The starting design was an antibody Fv set against a bacterial YlxR domain-containing protein. Its heavy-chain loops made most of the contacts, covering a target helix, the loop leading into it and a neighbouring strand, while the light chain met the beginning of the helix.

Target: MSEPVRTCIGCRRRAPATELIRLVASAPLDGARTVVVDARHRLPGRGAWLHDHPECIALARRRNAFRRALRVSGPLDDSLA

Starting design: VH: QVQLQESGPGLVKPSETLSLTCTVSGFSISDYFWHWVRQAPGKGLEWLGVIHEDIPLAYNTPFTSRLTISVDTSKNQFSLKLSSVTAADTAVYYCARSDLGAIDHWGQGTLVTVSS VL: EIVLTQSPDFQSVTPKEKVTITCRASQSVGKYLHWYQQKPDQSPKLLIKHASQSVSGIPSRFSGSGSGTDFTLTINSLEAEDAATYYCQQQNSAPYTFGQGTKLEIK

All structures and outcomes described here were computed, and none was measured experimentally. Residues are numbered sequentially along each chain, not by an antibody convention.

Heavy-chain F33, H52 and L57 gathered around target L59, and heavy-chain E53 and D99 formed salt bridges with target arginines. Heavy-chain L100 and G101 held target H53, while light-chain Y32 and Y96 lay against target P54 and E55, respectively. Each step was made from, and compared with, the best design so far, called the parent.

Step 1 made heavy-chain L100I in CDR-H3, where the leucine rested against target H51 and H53 and had a backbone hydrogen bond to H53. The mutation was predicted to be harmful. Isoleucine kept the packing, but neither it nor heavy-chain G101 retained a backbone bond to target H53. Branching closer to the main chain may have disturbed the loop's fit.

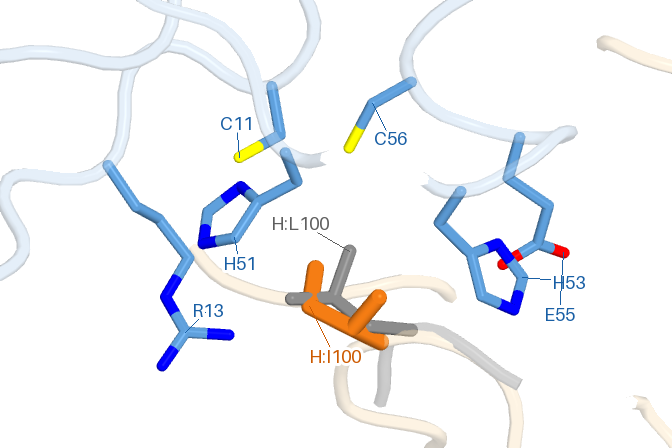
Heavy-chain L100I near target H51 and H53, with the old side chain in gray, the new one in orange and target residues in blue. In every panel, a dashed line is a polar contact in that particular model; the discussion ignores those that don't recur across predictions.

Step 2 introduced heavy-chain F33H/V50Q. The CDR-H1 phenylalanine lay against target C11, E55 and L59, whereas the valine only grazed E55. Together the mutations were predicted to be harmful. The glutamine hydrogen-bonded to target E55, but the histidine touched only that residue, and CDR-H2 and CDR-H3 lost contacts with target R62, R63 and H53. Reduced hydrophobic cover of target L59 may have contributed, although neither mutation was tested alone.

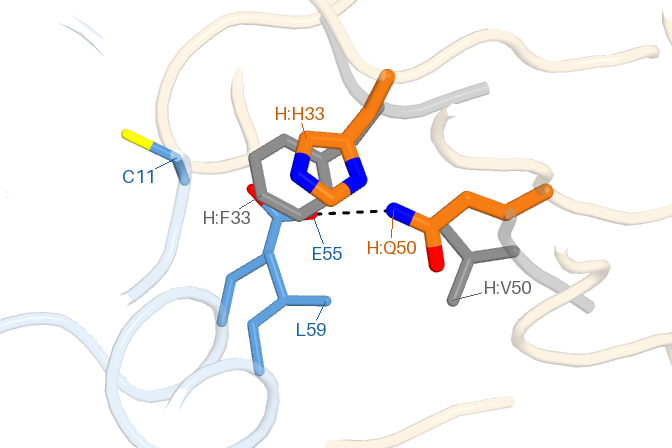
Heavy-chain F33H/V50Q beside target C11, E55 and L59.

In step 3, heavy-chain E53W/S98Y replaced a CDR-H2 glutamate salt-bridged to target R12 and R63, and a serine in marginal contact with target E55. The predicted effect was harmful. The variant could not be placed reliably on the target, so its contacts were unknown. Removing the arginines' acidic partner and adding bulky rings were both plausible causes.

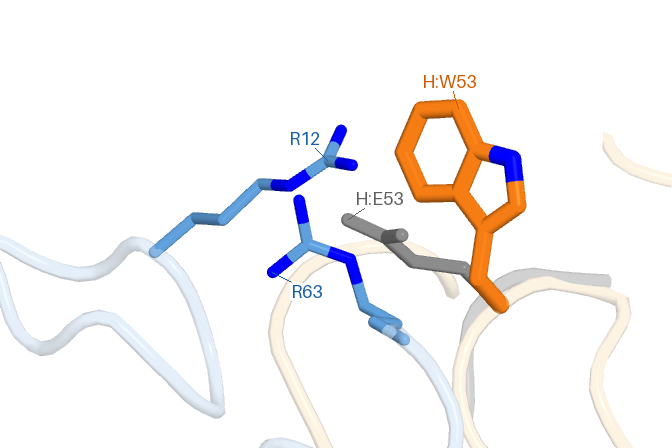
Heavy-chain E53W with target R12 and R63.

Step 4 combined heavy-chain H52G with light-chain Q91N. The CDR-H2 histidine sat against target C11 and L59, and the CDR-L3 glutamine brushed target P54 and E55. This pairing was predicted to be harmful. The asparagine gained a hydrogen bond to target H53 and heavy-chain E53 reached target L59, but the glycine scarcely touched the target. The space vacated by the ring probably cost more than those contacts returned.

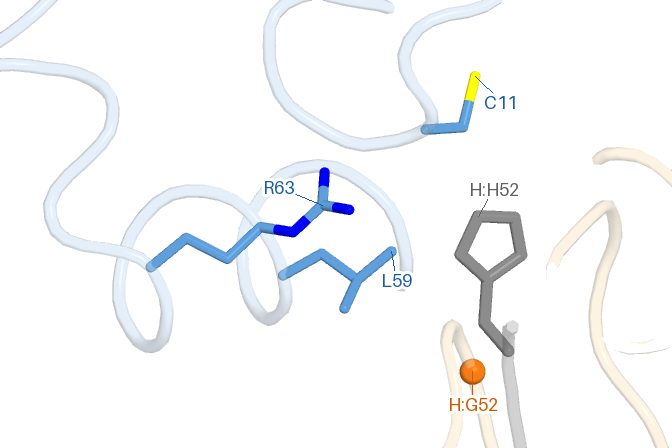
Heavy-chain H52G near target C11, L59 and R63.

Step 5 made heavy-chain H52F and light-chain Q91Y, again replacing the histidine on target C11 and L59 and the glutamine near target P54 and E55. The combination was harmful in the prediction. No dependable arrangement of the complex emerged. Tyrosine may have crowded the start of the target helix, or phenylalanine may have lacked a useful polar group, but the effects could not be separated.

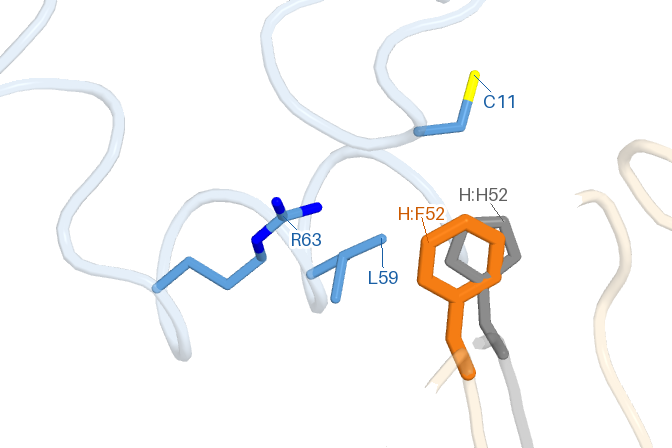
Heavy-chain H52F with target C11, L59 and R63.

Step 6 paired heavy-chain P56E with light-chain Q91E. The CDR-H2 proline had a backbone hydrogen bond to target R62, and the glutamine made only glancing contact with target P54 and E55. The pair was predicted to be helpful, and both mutations entered the parent. Heavy-chain E56 kept the backbone bond, while light-chain E91 lay against target H53 and hydrogen-bonded to it, despite the like charge of target E55 nearby. Heavy-chain H52 gained a hydrogen bond to target R63, and heavy-chain Y32 and I55 settled against target R13 and L59, respectively. The benefit may have come from this closer overall fit or from added negative charge near the target's arginines.

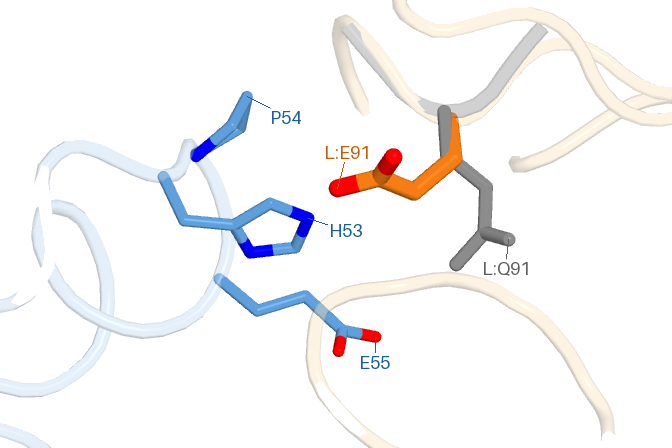
Light-chain Q91E beside target H53, P54 and E55.

Step 7 tested heavy-chain H52M alone, at a histidine that now hydrogen-bonded to target R63 as well as touching C11 and L59. Methionine was predicted to be harmful. It preserved the packing but not the hydrogen bond. Heavy-chain Y32 also lost its contact with target R13, and light-chain Y32 and E91 no longer pressed against target H53. A flexible side chain may have supported the surrounding interface less well than a flat ring.

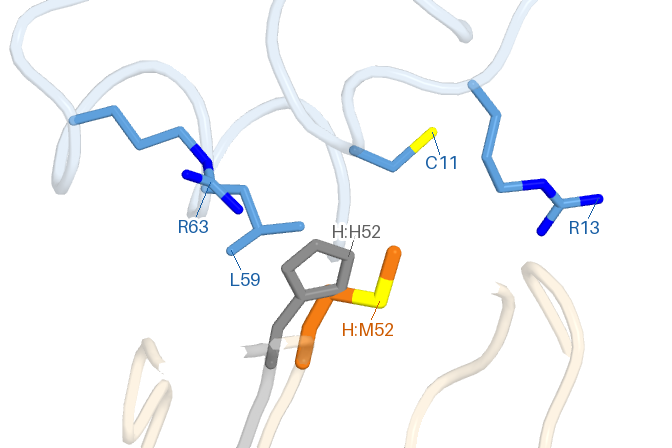
Heavy-chain H52M among target C11, R13, L59 and R63.

Step 8 made heavy-chain L100N/G101Y. In the parent, the leucine covered target H51 and H53 with a backbone bond to H53, and the glycine had a backbone bond to target E55. The change was predicted to be very harmful. Without a reliable placement, new contacts could not be assigned. The loop's close backbone approach probably left little room for tyrosine, and asparagine would have removed nonpolar surface.

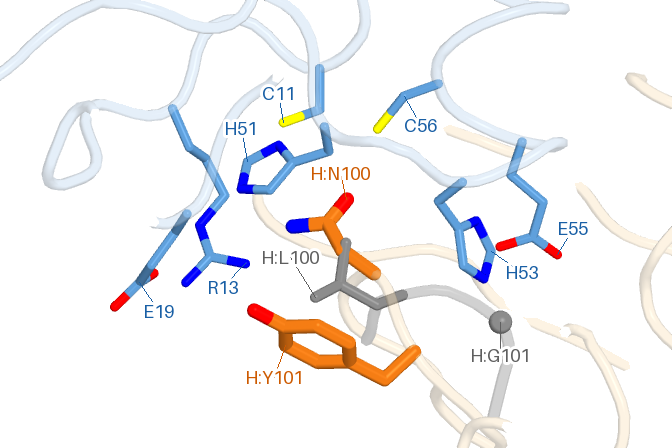
Heavy-chain L100N/G101Y near target H51, H53, E55 and C56.

In step 9, light-chain E91Q reverted the glutamate that bonded to target H53 and sat close to target E55. The reversion was predicted to be harmless but no improvement, so the parent kept its glutamate. Glutamine hydrogen-bonded to target E55 instead, while heavy-chain Y32 and F33 lost contact with target R13 and C11, respectively. Relief of charge repulsion may have balanced the lost contacts.

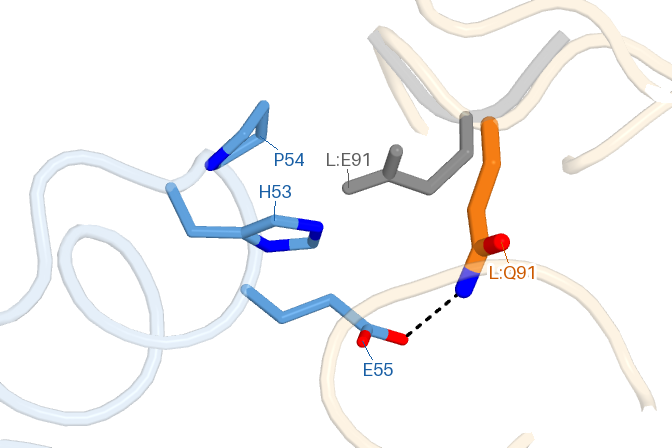
Light-chain E91Q with target H53, P54 and E55.

Step 10 introduced heavy-chain H35R in CDR-H1, where the histidine only just reached target E55. This mutation was predicted to be helpful and was carried forward. Arginine formed a salt bridge with target E55, which also gained a hydrogen bond from light-chain Y96 and contact with heavy-chain L57. Heavy-chain F33 extended its packing to target C56, although heavy-chain L57 and G101 lost backbone bonds to the target. The longer, positive side chain probably supplied a countercharge that the target glutamate had lacked.

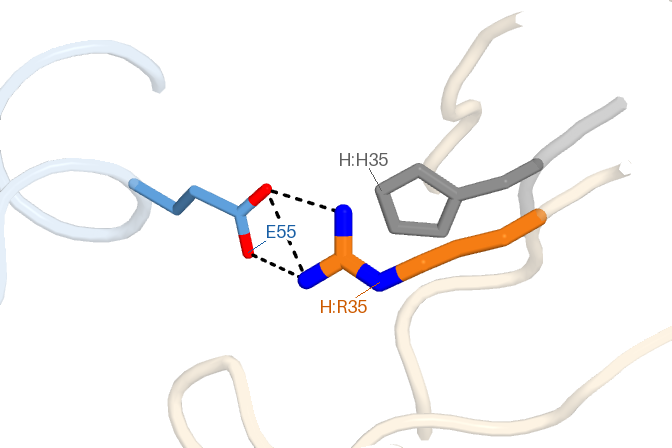
Heavy-chain H35R and target E55.

Step 11 made heavy-chain W34L/L100P. The tryptophan had no consistent target contact, whereas the leucine lay on target H51 and H53 with its backbone bond to H53. Predicted to be harmless, the pair brought no gain and was not retained. The new leucine likewise made no steady contact. Proline touched target H51, H53 and C56, and although it lacked the backbone bond, heavy-chain G101 regained one to target H53. That compensation, absent with isoleucine, may explain why proline was tolerated.

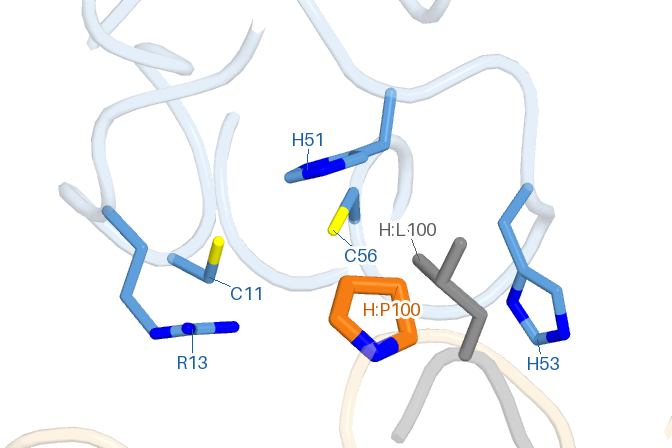
Heavy-chain L100P beside target H51, H53 and C56.

In step 12, heavy-chain I55E/L100H replaced a CDR-H2 isoleucine lying across target L59, R62 and R63, and the leucine on target H51 and H53. The outcome was predicted to be harmful. The new glutamate nevertheless salt-bridged target R62 and R63, and the histidine added a hydrogen bond to target H51. Against that, the glutamate did not cover target L59, heavy-chain L57 lost contact with target E55 and A58, and light-chain E91 lost its bond to target H53. The polar gains apparently did not repay the lost packing and the cost of shedding water.

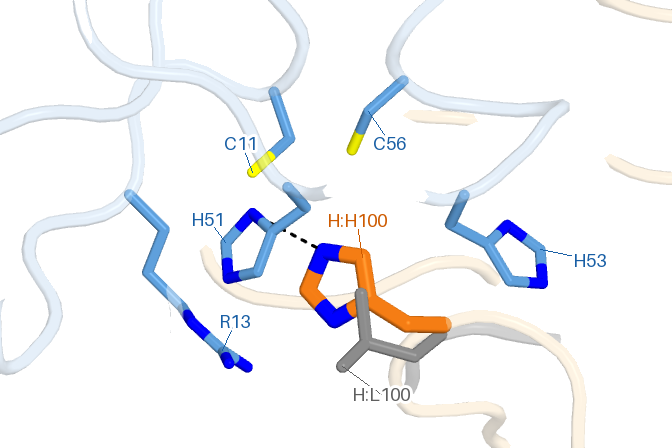
Heavy-chain L100H near target H51, H53 and C56.

Step 13 introduced heavy-chain F33N/I55Q. The phenylalanine contacted target C11, E55, C56 and L59, and the isoleucine contacted target L59, R62 and R63. A strongly harmful effect was predicted. The complex was too uncertain for contacts to be read. Both mutations replaced hydrophobic neighbours of target L59 with amides, which probably undermined the nonpolar centre of the interface.

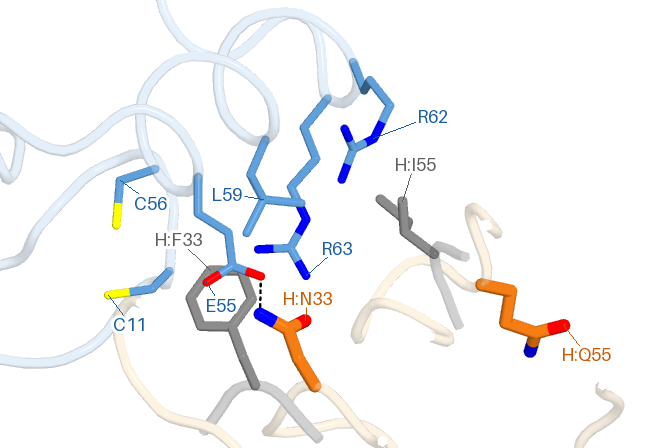
Heavy-chain F33N/I55Q with target C11, E55, C56, L59, R62 and R63.

Step 14 repeated light-chain E91Q, now with heavy-chain R35 present. The glutamate hydrogen-bonded to target H53 and lay against the like-charged target E55. The mutation was again predicted to be harmless, and the parent stayed unchanged. Glutamine merely skimmed target P54 and E55, suggesting that the glutamate's hydrogen bond and repulsion had little net effect.

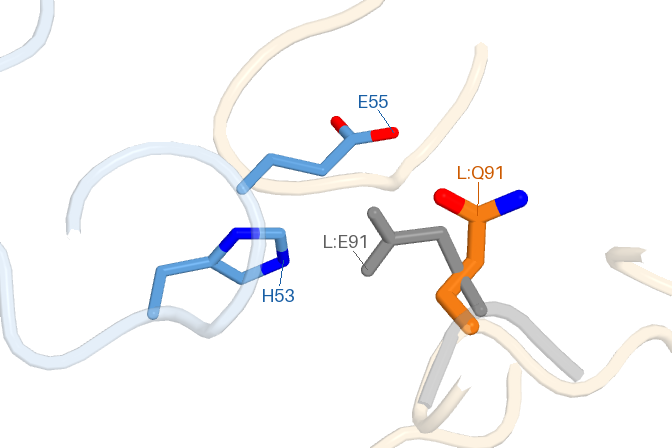
Light-chain E91Q beside target H53 and E55.

Step 15 tested heavy-chain H52Y. The histidine rested on target C11 and L59 and hydrogen-bonded to target R63 and the C11 backbone. Tyrosine was harmless by prediction, though no better, and was not adopted. It kept these contacts except the bond to target R63, while CDR-H1 traded some packing for a backbone bond to target R13. Considered alongside methionine, this suggested that a ring bearing a polar group mattered more than the bond to target R63 itself.

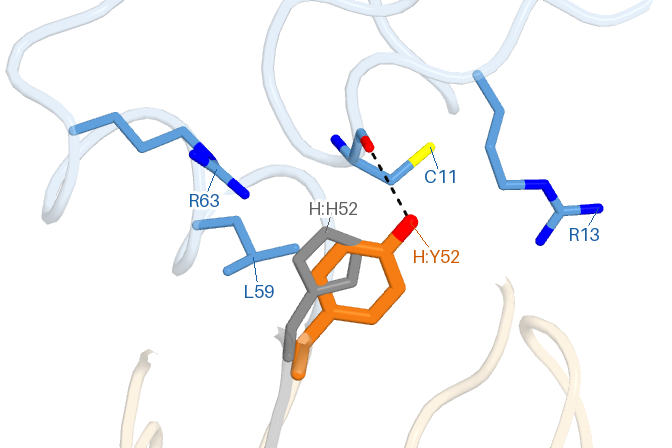
Heavy-chain H52Y among target C11, R13, L59 and R63.

In step 16, heavy-chain E56P restored the original proline in place of a glutamate that engaged target R62 through a backbone bond. The predicted effect was neutral, and the parent retained glutamate. Proline made the same bond, although heavy-chain L57 lost contact with target E55 and A58. The glutamate side chain seemed to add little in this setting. Each mutation from step 6 had now been reverted without clear cost, so neither could be credited alone for that gain.

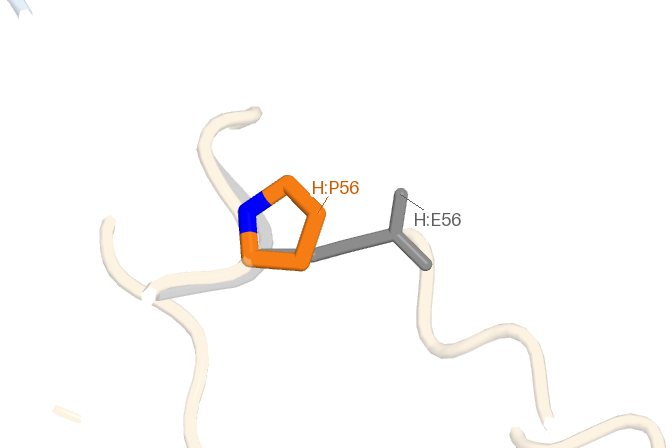
Heavy-chain E56P, with no target residue near enough to be drawn.

Step 17 made heavy-chain F33L/E56D, replacing the phenylalanine on target C11, E55, C56 and L59 and the glutamate with its backbone bond to target R62. These mutations were predicted to be helpful and were both kept. Leucine retained contact with target E55 and L59, and aspartate formed a salt bridge with target R62. The shorter acid may have positioned its charge better while leucine preserved enough hydrophobic cover, but their contributions were not isolated.

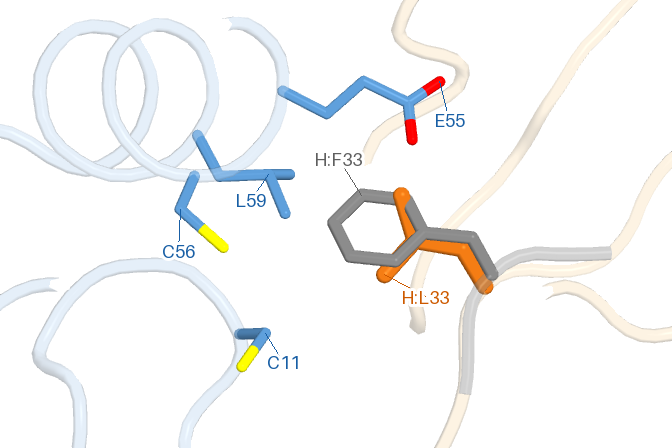
Heavy-chain F33L near target C11, E55, C56 and L59.

The best design overall carried heavy-chain F33L/H35R/P56D and light-chain Q91E relative to the start. It was predicted to be far better than the starting design, with moderate confidence in its modelled interface.

Final design: VH: QVQLQESGPGLVKPSETLSLTCTVSGFSISDYLWRWVRQAPGKGLEWLGVIHEDIDLAYNTPFTSRLTISVDTSKNQFSLKLSSVTAADTAVYYCARSDLGAIDHWGQGTLVTVSS VL: EIVLTQSPDFQSVTPKEKVTITCRASQSVGKYLHWYQQKPDQSPKLLIKHASQSVSGIPSRFSGSGSGTDFTLTINSLEAEDAATYYCQQENSAPYTFGQGTKLEIK

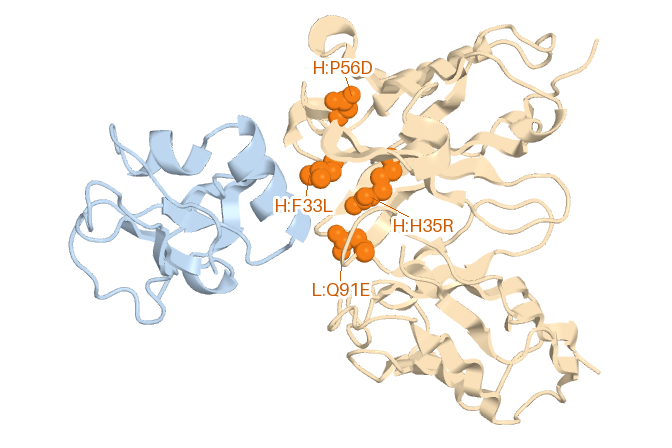
The final complex, with the target in pale blue, the binder in pale orange and side chains that differ from the start as orange spheres.

Taken together, the predictions favored a hydrophobic centre over target L59, bordered by complementary charges. Heavy-chain L33, I55 and L57 supplied the nonpolar side chains, beside a ring with a polar group, histidine or tyrosine, at heavy-chain position 52. The clearest single gain was heavy-chain R35 opposite target E55. Acids met the target's arginines: heavy-chain E53 paired with target R12 and R63, and heavy-chain D54, D56 and D99 with target R63, R62 and R13, respectively.

At target H51 and H53, the predictions favored leucine at heavy-chain position 100, tolerated proline, and were consistent with keeping the adjacent glycine and a backbone bond to target H53. Light-chain Y32 and Y96 flanked the start of the helix, and light-chain position 91 accepted either glutamate or glutamine. Isoleucine at heavy-chain position 100 and methionine at 52 were disfavored on their own. On the evidence of paired mutations only, so were polar replacements at heavy-chain positions 33, 55 and 100, loss of the heavy-chain E53 charge, and tyrosine at heavy-chain positions 98 and 101 or light-chain position 91. New hydrogen bonds and salt bridges did not improve the predicted outcome when they came at the expense of packing on target L59.